# Side-chain replacements in a minibinder against cytochrome P450

The target is cytochrome P450 from Hyphomicrobiales.

Target sequence: MWEAQDILACEEKLRTAMIAGDVETLSELIDDDLVFTDPMGNVMTKEEDLEAHRSRVLCIQRLDLFETAFHPLHGFIVVTTKARLEAMYDQNPVSGTFAYTRIWHQDEHGWRISAGHCSRIGDL

Starting minibinder sequence: SREEQAREAVRILREEGPEAAAEYLRSLGTPMGNMIAQLVEIYDKEGKPTEEIADAIEELFELLSQ

Folding the sequences together gives this model.
Amino acid sequence: MWEAQDILACEEKLRTAMIAGDVETLSELIDDDLVFTDPMGNVMTKEEDLEAHRSRVLCIQRLDLFETAFHPLHGFIVVTTKARLEAMYDQNPVSGTFAYTRIWHQDEHGWRISAGHCSRIGDL
Amino acid sequence: SREEQAREAVRILREEGPEAAAEYLRSLGTPMGNMIAQLVEIYDKEGKPTEEIADAIEELFELLSQ
């Protein structure tokens, strides 16, 4: 039996790790076979995502989540959320409101993100 | 249409198996297709019944098309 509180804790752990650039924690929360599509349409692997944080190419200063929803599927939880993002990417500022979809999967080691997508929302 | 894509993925799943269904889903070239293909592969690795995978494909297409 899963509880919404468990996924909320995972989401908060992820958010905090992203802001801190905490690659060790990110590695624990992300499935080795991650498939993630970024706002530019690039398909990212786990190692590419971790390297962006590790190299400090991606530095997140603000990541505030709102309008978070959970959609259980058998063995998965699909999280949809909006985010107010302030970041630097390759020394270029990135800010705005983004929509994330994350698919969490529970295995013998805990909850991990197996797939996801992020897109920029208009001027909301 | 997204409904047609869901039906086609399920048809392929039933007739050719989960590996072929995931391949079709990736061929769509969309974030939705990529995410659902990943789910199909995980279910297949876990040995989930075909009809459980089919239900999940349909539910995820509906959710992600909104």
């Amino acid at each position: 039996m899963w509880e919404a509180q468990d996924i909320l804790a995972c989401e908060e752990k992820l958010r905090t790790a992203m802001i801190a650039g905490d690659v060790e924690t990110l590695s624990e929360l992300i499935d080795d076979d991650l498939v993630f599509t970024d706002p530019m349409g690039n398909v990212m692997t786990k190692e590419e995502d971790l390297e962006a944080h590790r190299s400090r190419v991606l530095c997140i200063q603000r990541l505030d989540l709102f309008e978070t929803a959970f959609h259980p599927l058998h063995g998965f939880i699909v999280v949809t959320t909006k985010a107010r993002l302030e970041a630097m990417y390759d020394q270029n500022p990135v800010s705005g409101t983004f929509a994330y979809t994350r698919i969490w999967h529970q295995d013998e080691h805990g909850w991990r993100i197996s797939a996801g997508h992020c897109s920029r929302i208009g001027d909301l | 249409s997204r409904e047609e894509q869901a039906r086609e993925a399920v048809r392929i799943l039933r007739e050719e198996g989960p590996e072929a269904a995931a391949e079709y889903l990736r061929s769509l070239g969309t974030p939705m297709g990529n995410m659902i293909a990943q789910l199909v592969e995980i279910y297949d690795k876990e040995g989930k019944p075909t009809e459980e995978i089919a239900d999940a494909i349909e539910e995820l297409f509906e959710l992600l098309s909104q």

Every structure and outcome here is a computer's prediction of the interface, with nothing measured in a laboratory.

## Step 1: Q38W

Q38, on the binder's helix 3, hydrogen-bonds to the backbone of target D33 and rests against target S114 and A115. What does Q38W do to the strength of the complex?

It is predicted to weaken it greatly, and the binder can no longer be placed reliably on the target. A rigid, bulky tryptophan probably cannot fit where the slender glutamine reaches the backbone. The starting sequence remains the working design.

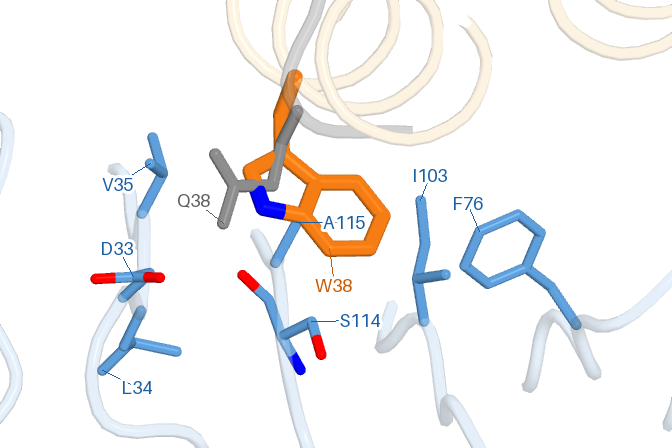
Q38W is shown with the old side chain in gray, the new one in orange, and target residues including D33, S114 and A115 in blue. Here and below, any dashes link polar atoms that lie close in one sampled model; the text follows the consensus of the predictions, so the two can differ.

## Step 2: N34W

N34, also on the binder's helix 3, only grazes target V35, T37 and V43. Is the N34W version a better binder than the working design?

Yes, it is predicted to be the better binder. Tryptophan settles against those same strand residues. The valines and the threonine's methyl group offer a largely nonpolar surface, which a broad ring probably covers better than a small, polar asparagine can. N34W enters the working design.

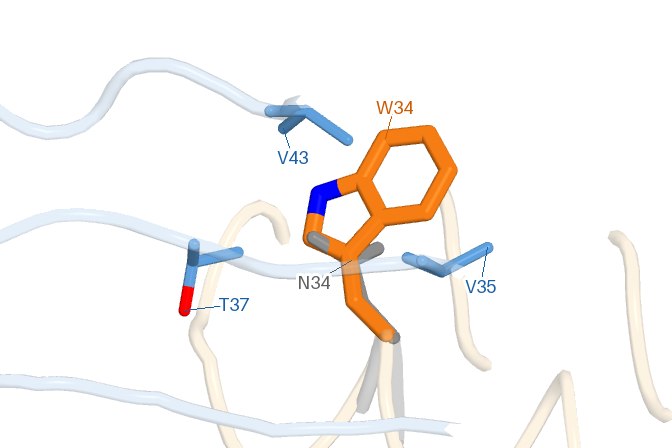
N34W is shown beside target V35, T37 and V43.

## Step 3: Q38M

Return to binder Q38, lying along target S114 and A115 with its amide bonded to the backbone of D33. With Q38M, is binding tightened or loosened?

Greatly loosened, by the look of the prediction, which yields no trustworthy bound arrangement. Methionine is flexible and close to glutamine in size, so bulk is an unlikely explanation. Its inability to donate a hydrogen bond is the more plausible cause. Q38 stays.

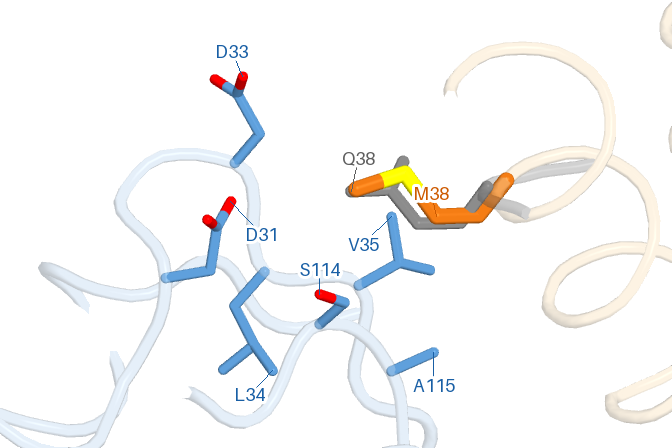
Q38M is shown with target residues including D33, V35, S114 and A115.

## Step 4: P31S

P31 sits early in the binder's helix 3, against target T37 and H117. Is there any binding benefit from P31S?

None: it is a predicted liability. Serine touches the same target residues, so the contacts alone do not explain the loss. Proline's ring may supply more nonpolar surface, or may hold this end of the helix in shape. The working design keeps P31.

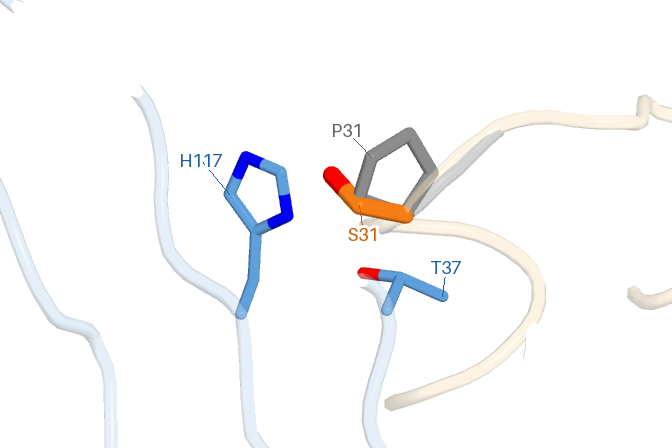
P31S is shown next to target T37 and H117.

## Step 5: Q38K

Binder Q38 offers a neutral amide to the backbone of target D33 while touching S114 and A115. Would Q38K, which brings a positive charge, make binding worse or better?

Neither, in the prediction. Lysine preserves the backbone hydrogen bond and the packing, and also meets target V35. Taken with tryptophan and methionine, this suggests that the site needs a slim, flexible side chain tipped with a hydrogen-bond donor. With no clear gain, Q38 is retained.

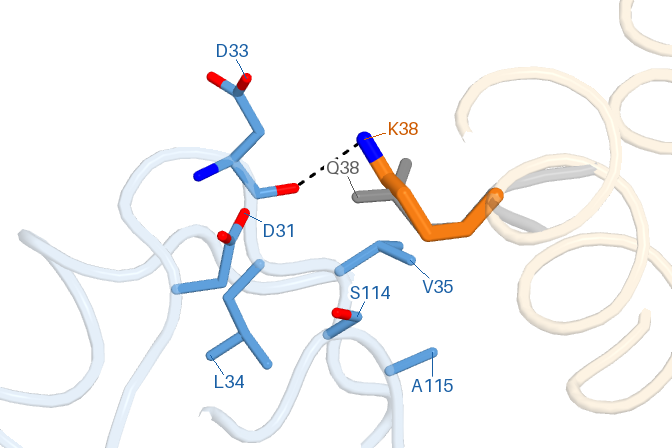
Q38K is shown among target residues including D33, V35, S114 and A115.

## Step 6: I42L

I42, on the binder's helix 3, lies against target F76 and H105. How does I42L, which only moves a branch of the side chain, affect the strength of the complex?

The modelled complex weakens. Leucine keeps target F76 but loses H105, and a new contact between binder Q38 and target V35 does not compensate. Isoleucine's shape probably lets it meet both rings at once, so equal size and similar greasiness are not enough. I42 stays.

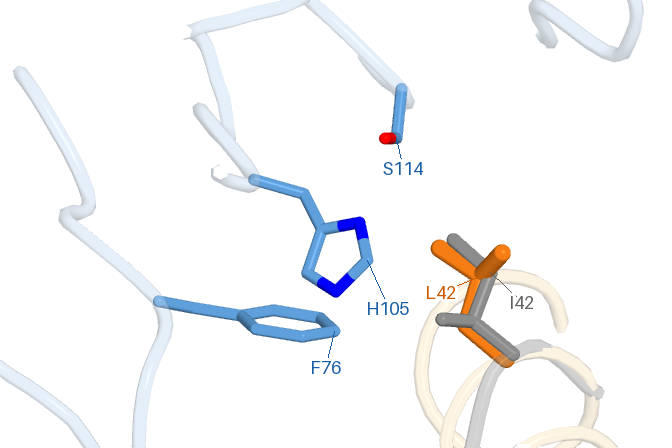
I42L is shown with target F76, H105 and S114.

## Step 7: L39Y

L39, in the middle of the binder's helix 3, leans on target F76. Does L39Y tighten or loosen the binder's hold?

It loosens the predicted hold severely, leaving no dependable placement from which to read contacts. An aromatic ring beside a phenylalanine may sound attractive, but the space is probably too tight for tyrosine, and its hydroxyl may be buried without a partner. The replacement is dropped.

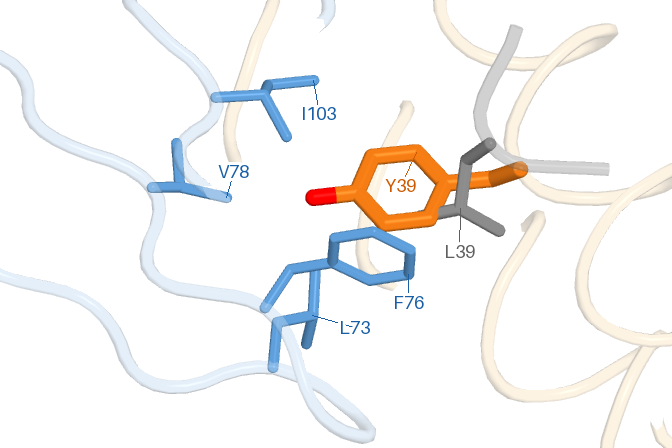
L39Y is shown near target L73, F76, V78 and I103.

## Step 8: E59H

Over on the binder's helix 4, E59 touches target L73. Does binding gain anything from E59H?

No benefit is predicted, and no harm. Histidine still touches L73, while binder E52 picks up a hydrogen bond to target H74. The contact with leucine apparently does not depend on glutamate's negative charge. The working design keeps E59.

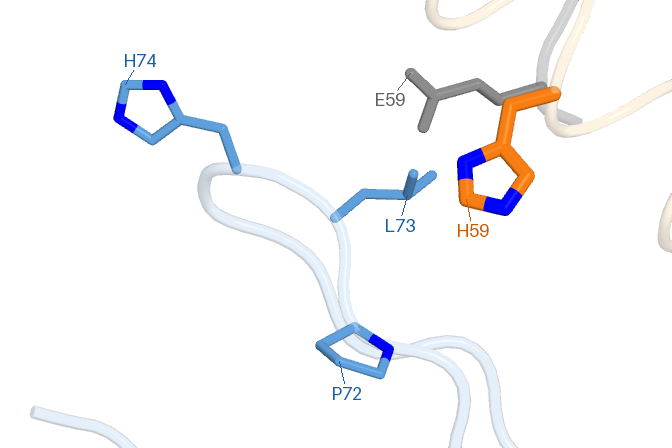
E59H is shown beside target P72, L73 and H74.

## Step 9: R2A + L39V

R2, on the binder's helix 1, has no lasting contact with the target, while binder L39 rests on target F76. Would R2A + L39V make this a worse binder or a better one?

Better, according to the prediction. A2 makes no lasting contact either, whereas V39 keeps target F76 and adds I103. The compact valine may let the helix sit more snugly on these nonpolar residues. That is a plausible source of the gain, but neither replacement is tested alone, so the credit cannot be assigned. Both are carried forward.

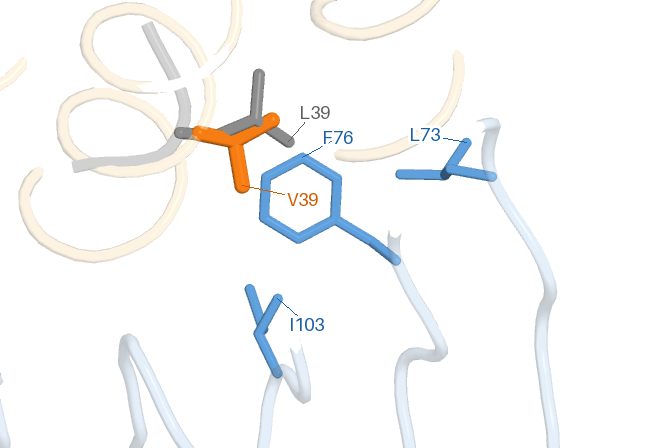
L39V is shown with target L73, F76 and I103.

## Step 10: Y43M

Y43, on the binder's helix 3, contacts target H74 and F76 and hydrogen-bonds to the backbone of H74. What happens to the strength of the complex with Y43M?

Its predicted strength rises. Methionine retains only F76, and binder Q38 loses a hydrogen bond it had acquired to the backbone of target S114. However, binder A56 and E59 now lie against target H74. Removing the large ring may let helix 4 approach that loop, outweighing the lost bonds. Y43M joins the working design.

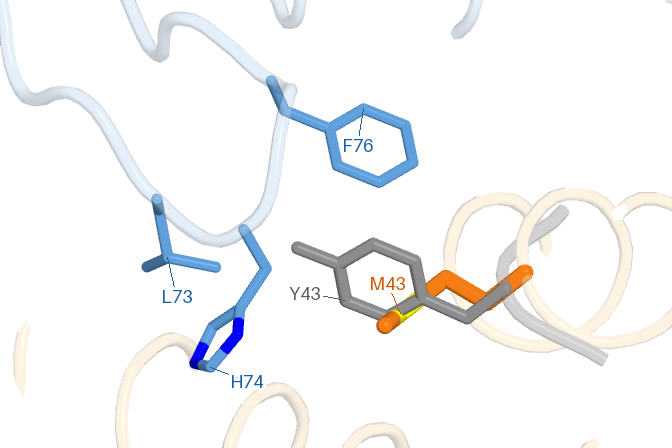
Y43M is shown alongside target L73, H74 and F76.

## Step 11: M35H

M35 reaches from the binder's helix 3 into a patch formed by target T101, I103, A115, G116 and H117. Does the M35H version bind better than the working design?

No, it is predicted to be a far poorer binder. Yet histidine touches the same residues and adds a hydrogen bond to the backbone of target G116, while binder Q38 regains its bond to target S114. The contacts do not account for the drop. Perhaps burying a rigid, polar ring in place of a pliable, nonpolar chain costs more than those bonds repay. M35 stays.

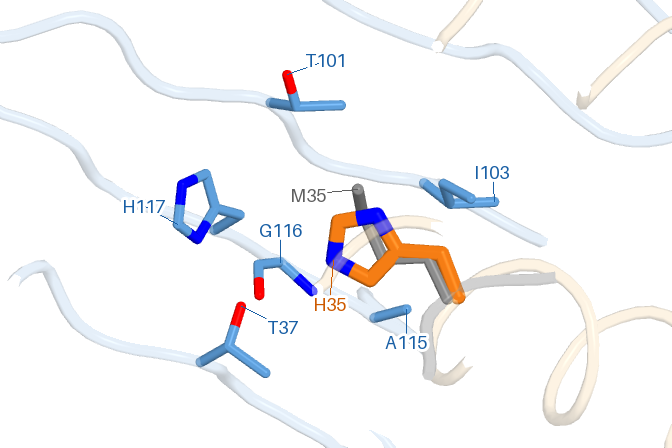
M35H is shown among target residues including T101, I103, A115, G116 and H117.

## Step 12: E52L + L63I

On the binder's helix 4, E52 touches target H74, and L63 touches target H71 and V78. With E52L + L63I, is binding tighter or looser?

Seemingly neither, as modelled. L52 still meets H74, while I63 keeps H71 but loses V78. Binder A56 and E59 also part from target H74. Either these contacts matter little or the replacements offset each other. Neither is kept.

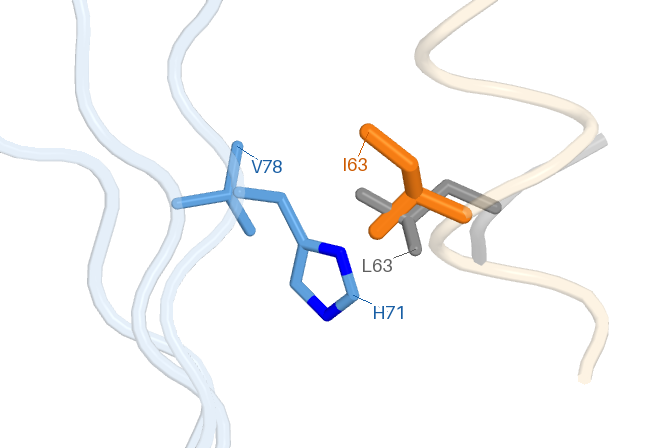
L63I is shown with target H71 and V78.

## Step 13: L63I

Binder L63 still rests on target H71 and V78 in the working design. Is there any binding benefit from L63I by itself?

The prediction shows neither benefit nor harm. Isoleucine again holds H71 and gives up V78, and binder E59 no longer packs against target H74. The V78 contact therefore looks dispensable, and it seems unlikely that large opposing effects were hidden in the previous step. L63 remains.

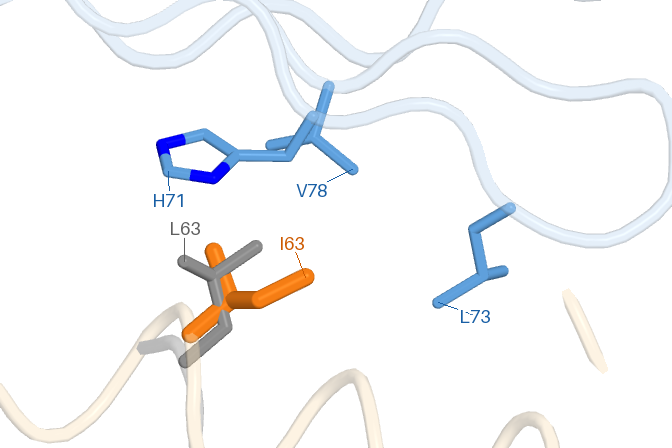
L63I is shown near target H71, L73 and V78.

## Step 14: A56N + E59Y

Binder A56 touches target H74, while binder E59 lies against target L73 and H74 and hydrogen-bonds to the latter. Would A56N + E59Y leave the design worse or better at binding?

Neither worse nor better, as computed. N56 contacts L73 and H74 and bonds to the H74 backbone. Y59 leaves H74 to lie against H71 and L73, and binder Q38 gains contact with target V35. Helix 4 seems to exchange one set of contacts for another of similar worth. The pair is not carried forward.

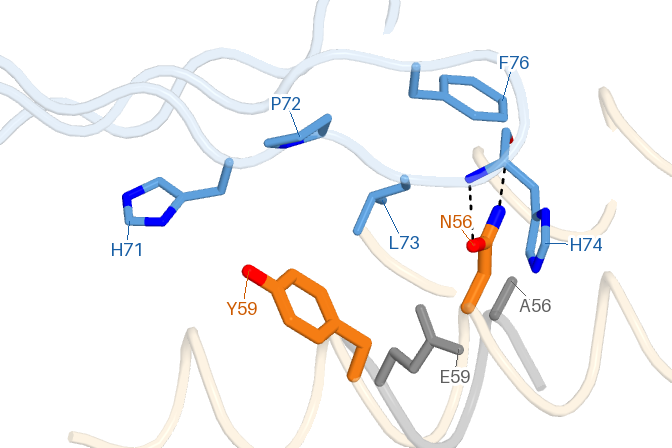
A56N + E59Y is shown with target residues including H71, L73 and H74.

## Step 15: W34Y + M43A

Binder W34 covers target V35, T37 and V43, and binder M43 rests on target F76. What does W34Y + M43A, which shrinks both side chains, do to the strength of the complex?

Nothing notable is predicted. Y34 keeps the valines but loses T37, and A43 hardly reaches F76. Binder Q38 trades its packing against target S114 for a backbone hydrogen bond and meets target V35, while binder E46 settles against target H105.

A smaller aromatic ring may suffice at binder position 34, and the gain from Y43M may owe more to removing tyrosine than to adding methionine. The paired change leaves both readings uncertain. W34 and M43 stay.

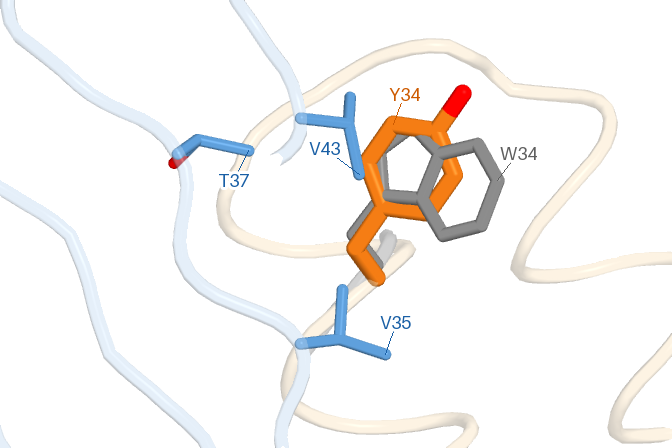
W34Y is shown beside target V35, T37 and V43.

## Step 16: E59F

Consider binder E59 again, with its contact to target L73 and its packing and hydrogen bond to target H74. Is the E59F version a better binder than the working design?

No, they are predicted to be on par. Phenylalanine lies against target H71 and L73, and binder A56 shifts from target H74 to L73. As with histidine and tyrosine here, a ring brings no clear advantage, which suggests a tolerant position. E59 is retained.

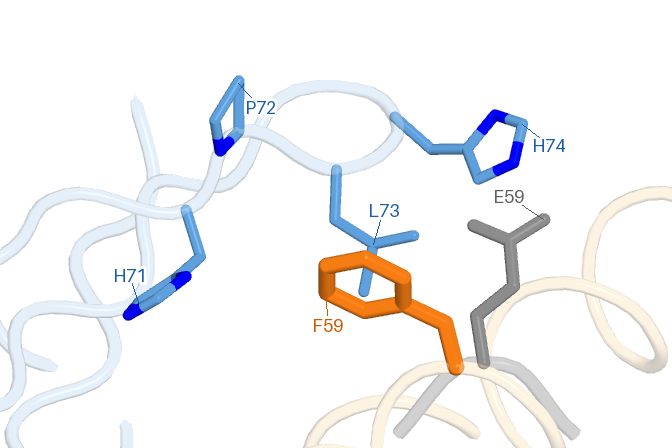
E59F is shown with target H71, P72, L73 and H74.

## Step 17: I12T

I12, on the binder's helix 1, makes no persistent contact with the target. Is binding tightened or loosened by I12T?

Apparently neither, in the prediction. Threonine does not engage the target either, and the smaller, more polar side chain presumably leaves the binding helices undisturbed. The working design keeps I12.

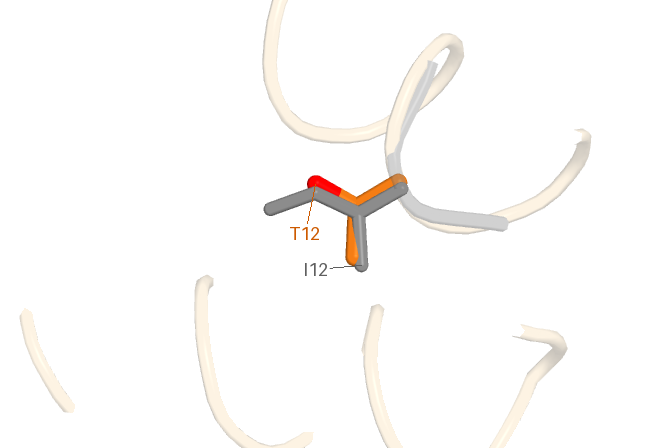
I12T is shown with no target residue close enough to be drawn.

## Step 18: E52Q

Binder E52 sits against H74 in a loop of the target. Does any binding benefit come from E52Q, which removes the charge but keeps nearly the same shape?

None is expected, nor any harm. Glutamine maintains the H74 contact, as leucine does in step 12, so a negative charge seems unnecessary here. E52 stays.

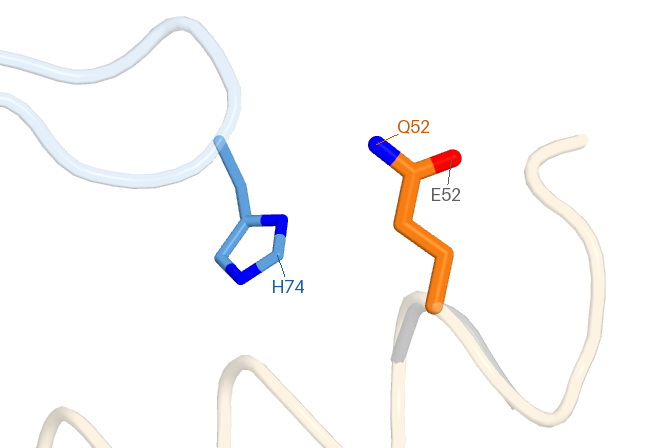
E52Q is shown next to target H74.

## Step 19: D55T

D55, on the binder's helix 4, only brushes target H74. Would D55T make binding worse or better?

Predicted binding is much the same. Threonine makes fuller contact with H74, but binder E59 stops packing against that residue, so one contact may simply stand in for the other. The replacement is not kept.

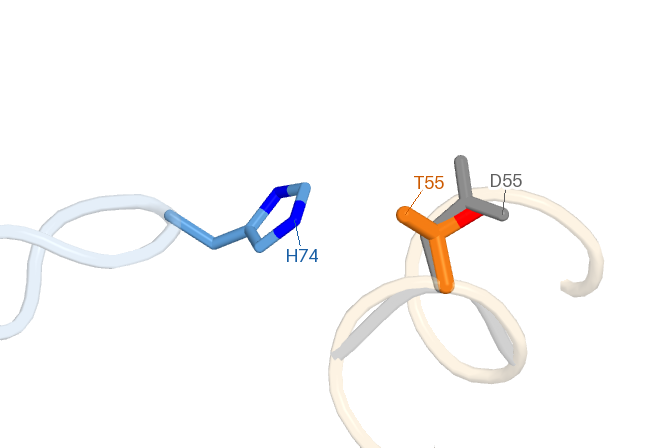
D55T is shown beside target H74.

## The resulting design

The best design overall is the working design from step 10, carrying R2A + N34W + L39V + Y43M. It is predicted to bind far better than the start, and its interface is modelled with confidence.

Final sequence: SAEEQAREAVRILREEGPEAAAEYLRSLGTPMGWMIAQVVEIMDKEGKPTEEIADAIEELFELLSQ

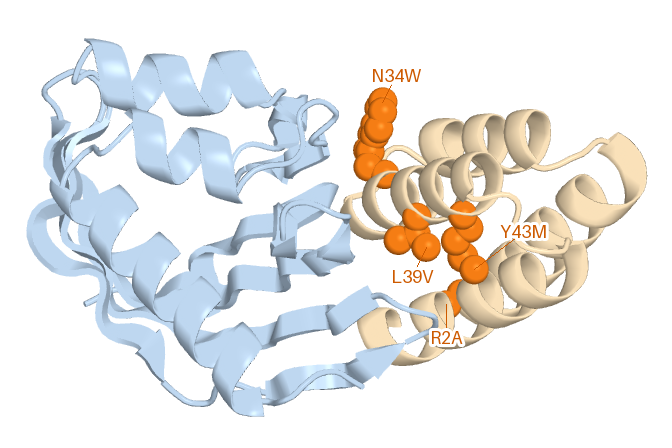
The whole final complex is shown with the target in pale blue, the binder in pale orange, and the side chains that differ from the start as orange spheres.

## What does this target want from a binder?

The predictions favor a binder whose helix 3 fits closely against the target's strands. At binder position 34, they favor an aromatic ring over target V35 and V43, with tryptophan also reaching T37. Position 35 suits a flexible, nonpolar methionine against the patch around target I103 and A115. Position 38 calls for a slender hydrogen-bond donor, glutamine or lysine, that reaches the backbone of target D33.

Around target F76, the favored side chains are nonpolar and modest in size, as in binder V39, I42 and M43. Binder P31 is preferred to serine against target T37 and H117. Binder K45 forms a salt bridge with target D33, and binder E46 hydrogen-bonds to target H105, though no step tests their worth. Helix 4 tolerates the replacements tried along target H71, L73 and H74 without clearly gaining from any.

The predictions argue most strongly against histidine at binder position 35, tryptophan or methionine at 38, and tyrosine at 39, and they also disfavor leucine at 42. An extra hydrogen bond or a larger side chain is no assurance of improvement: the favored designs match the shape and polarity of each site along helix 3.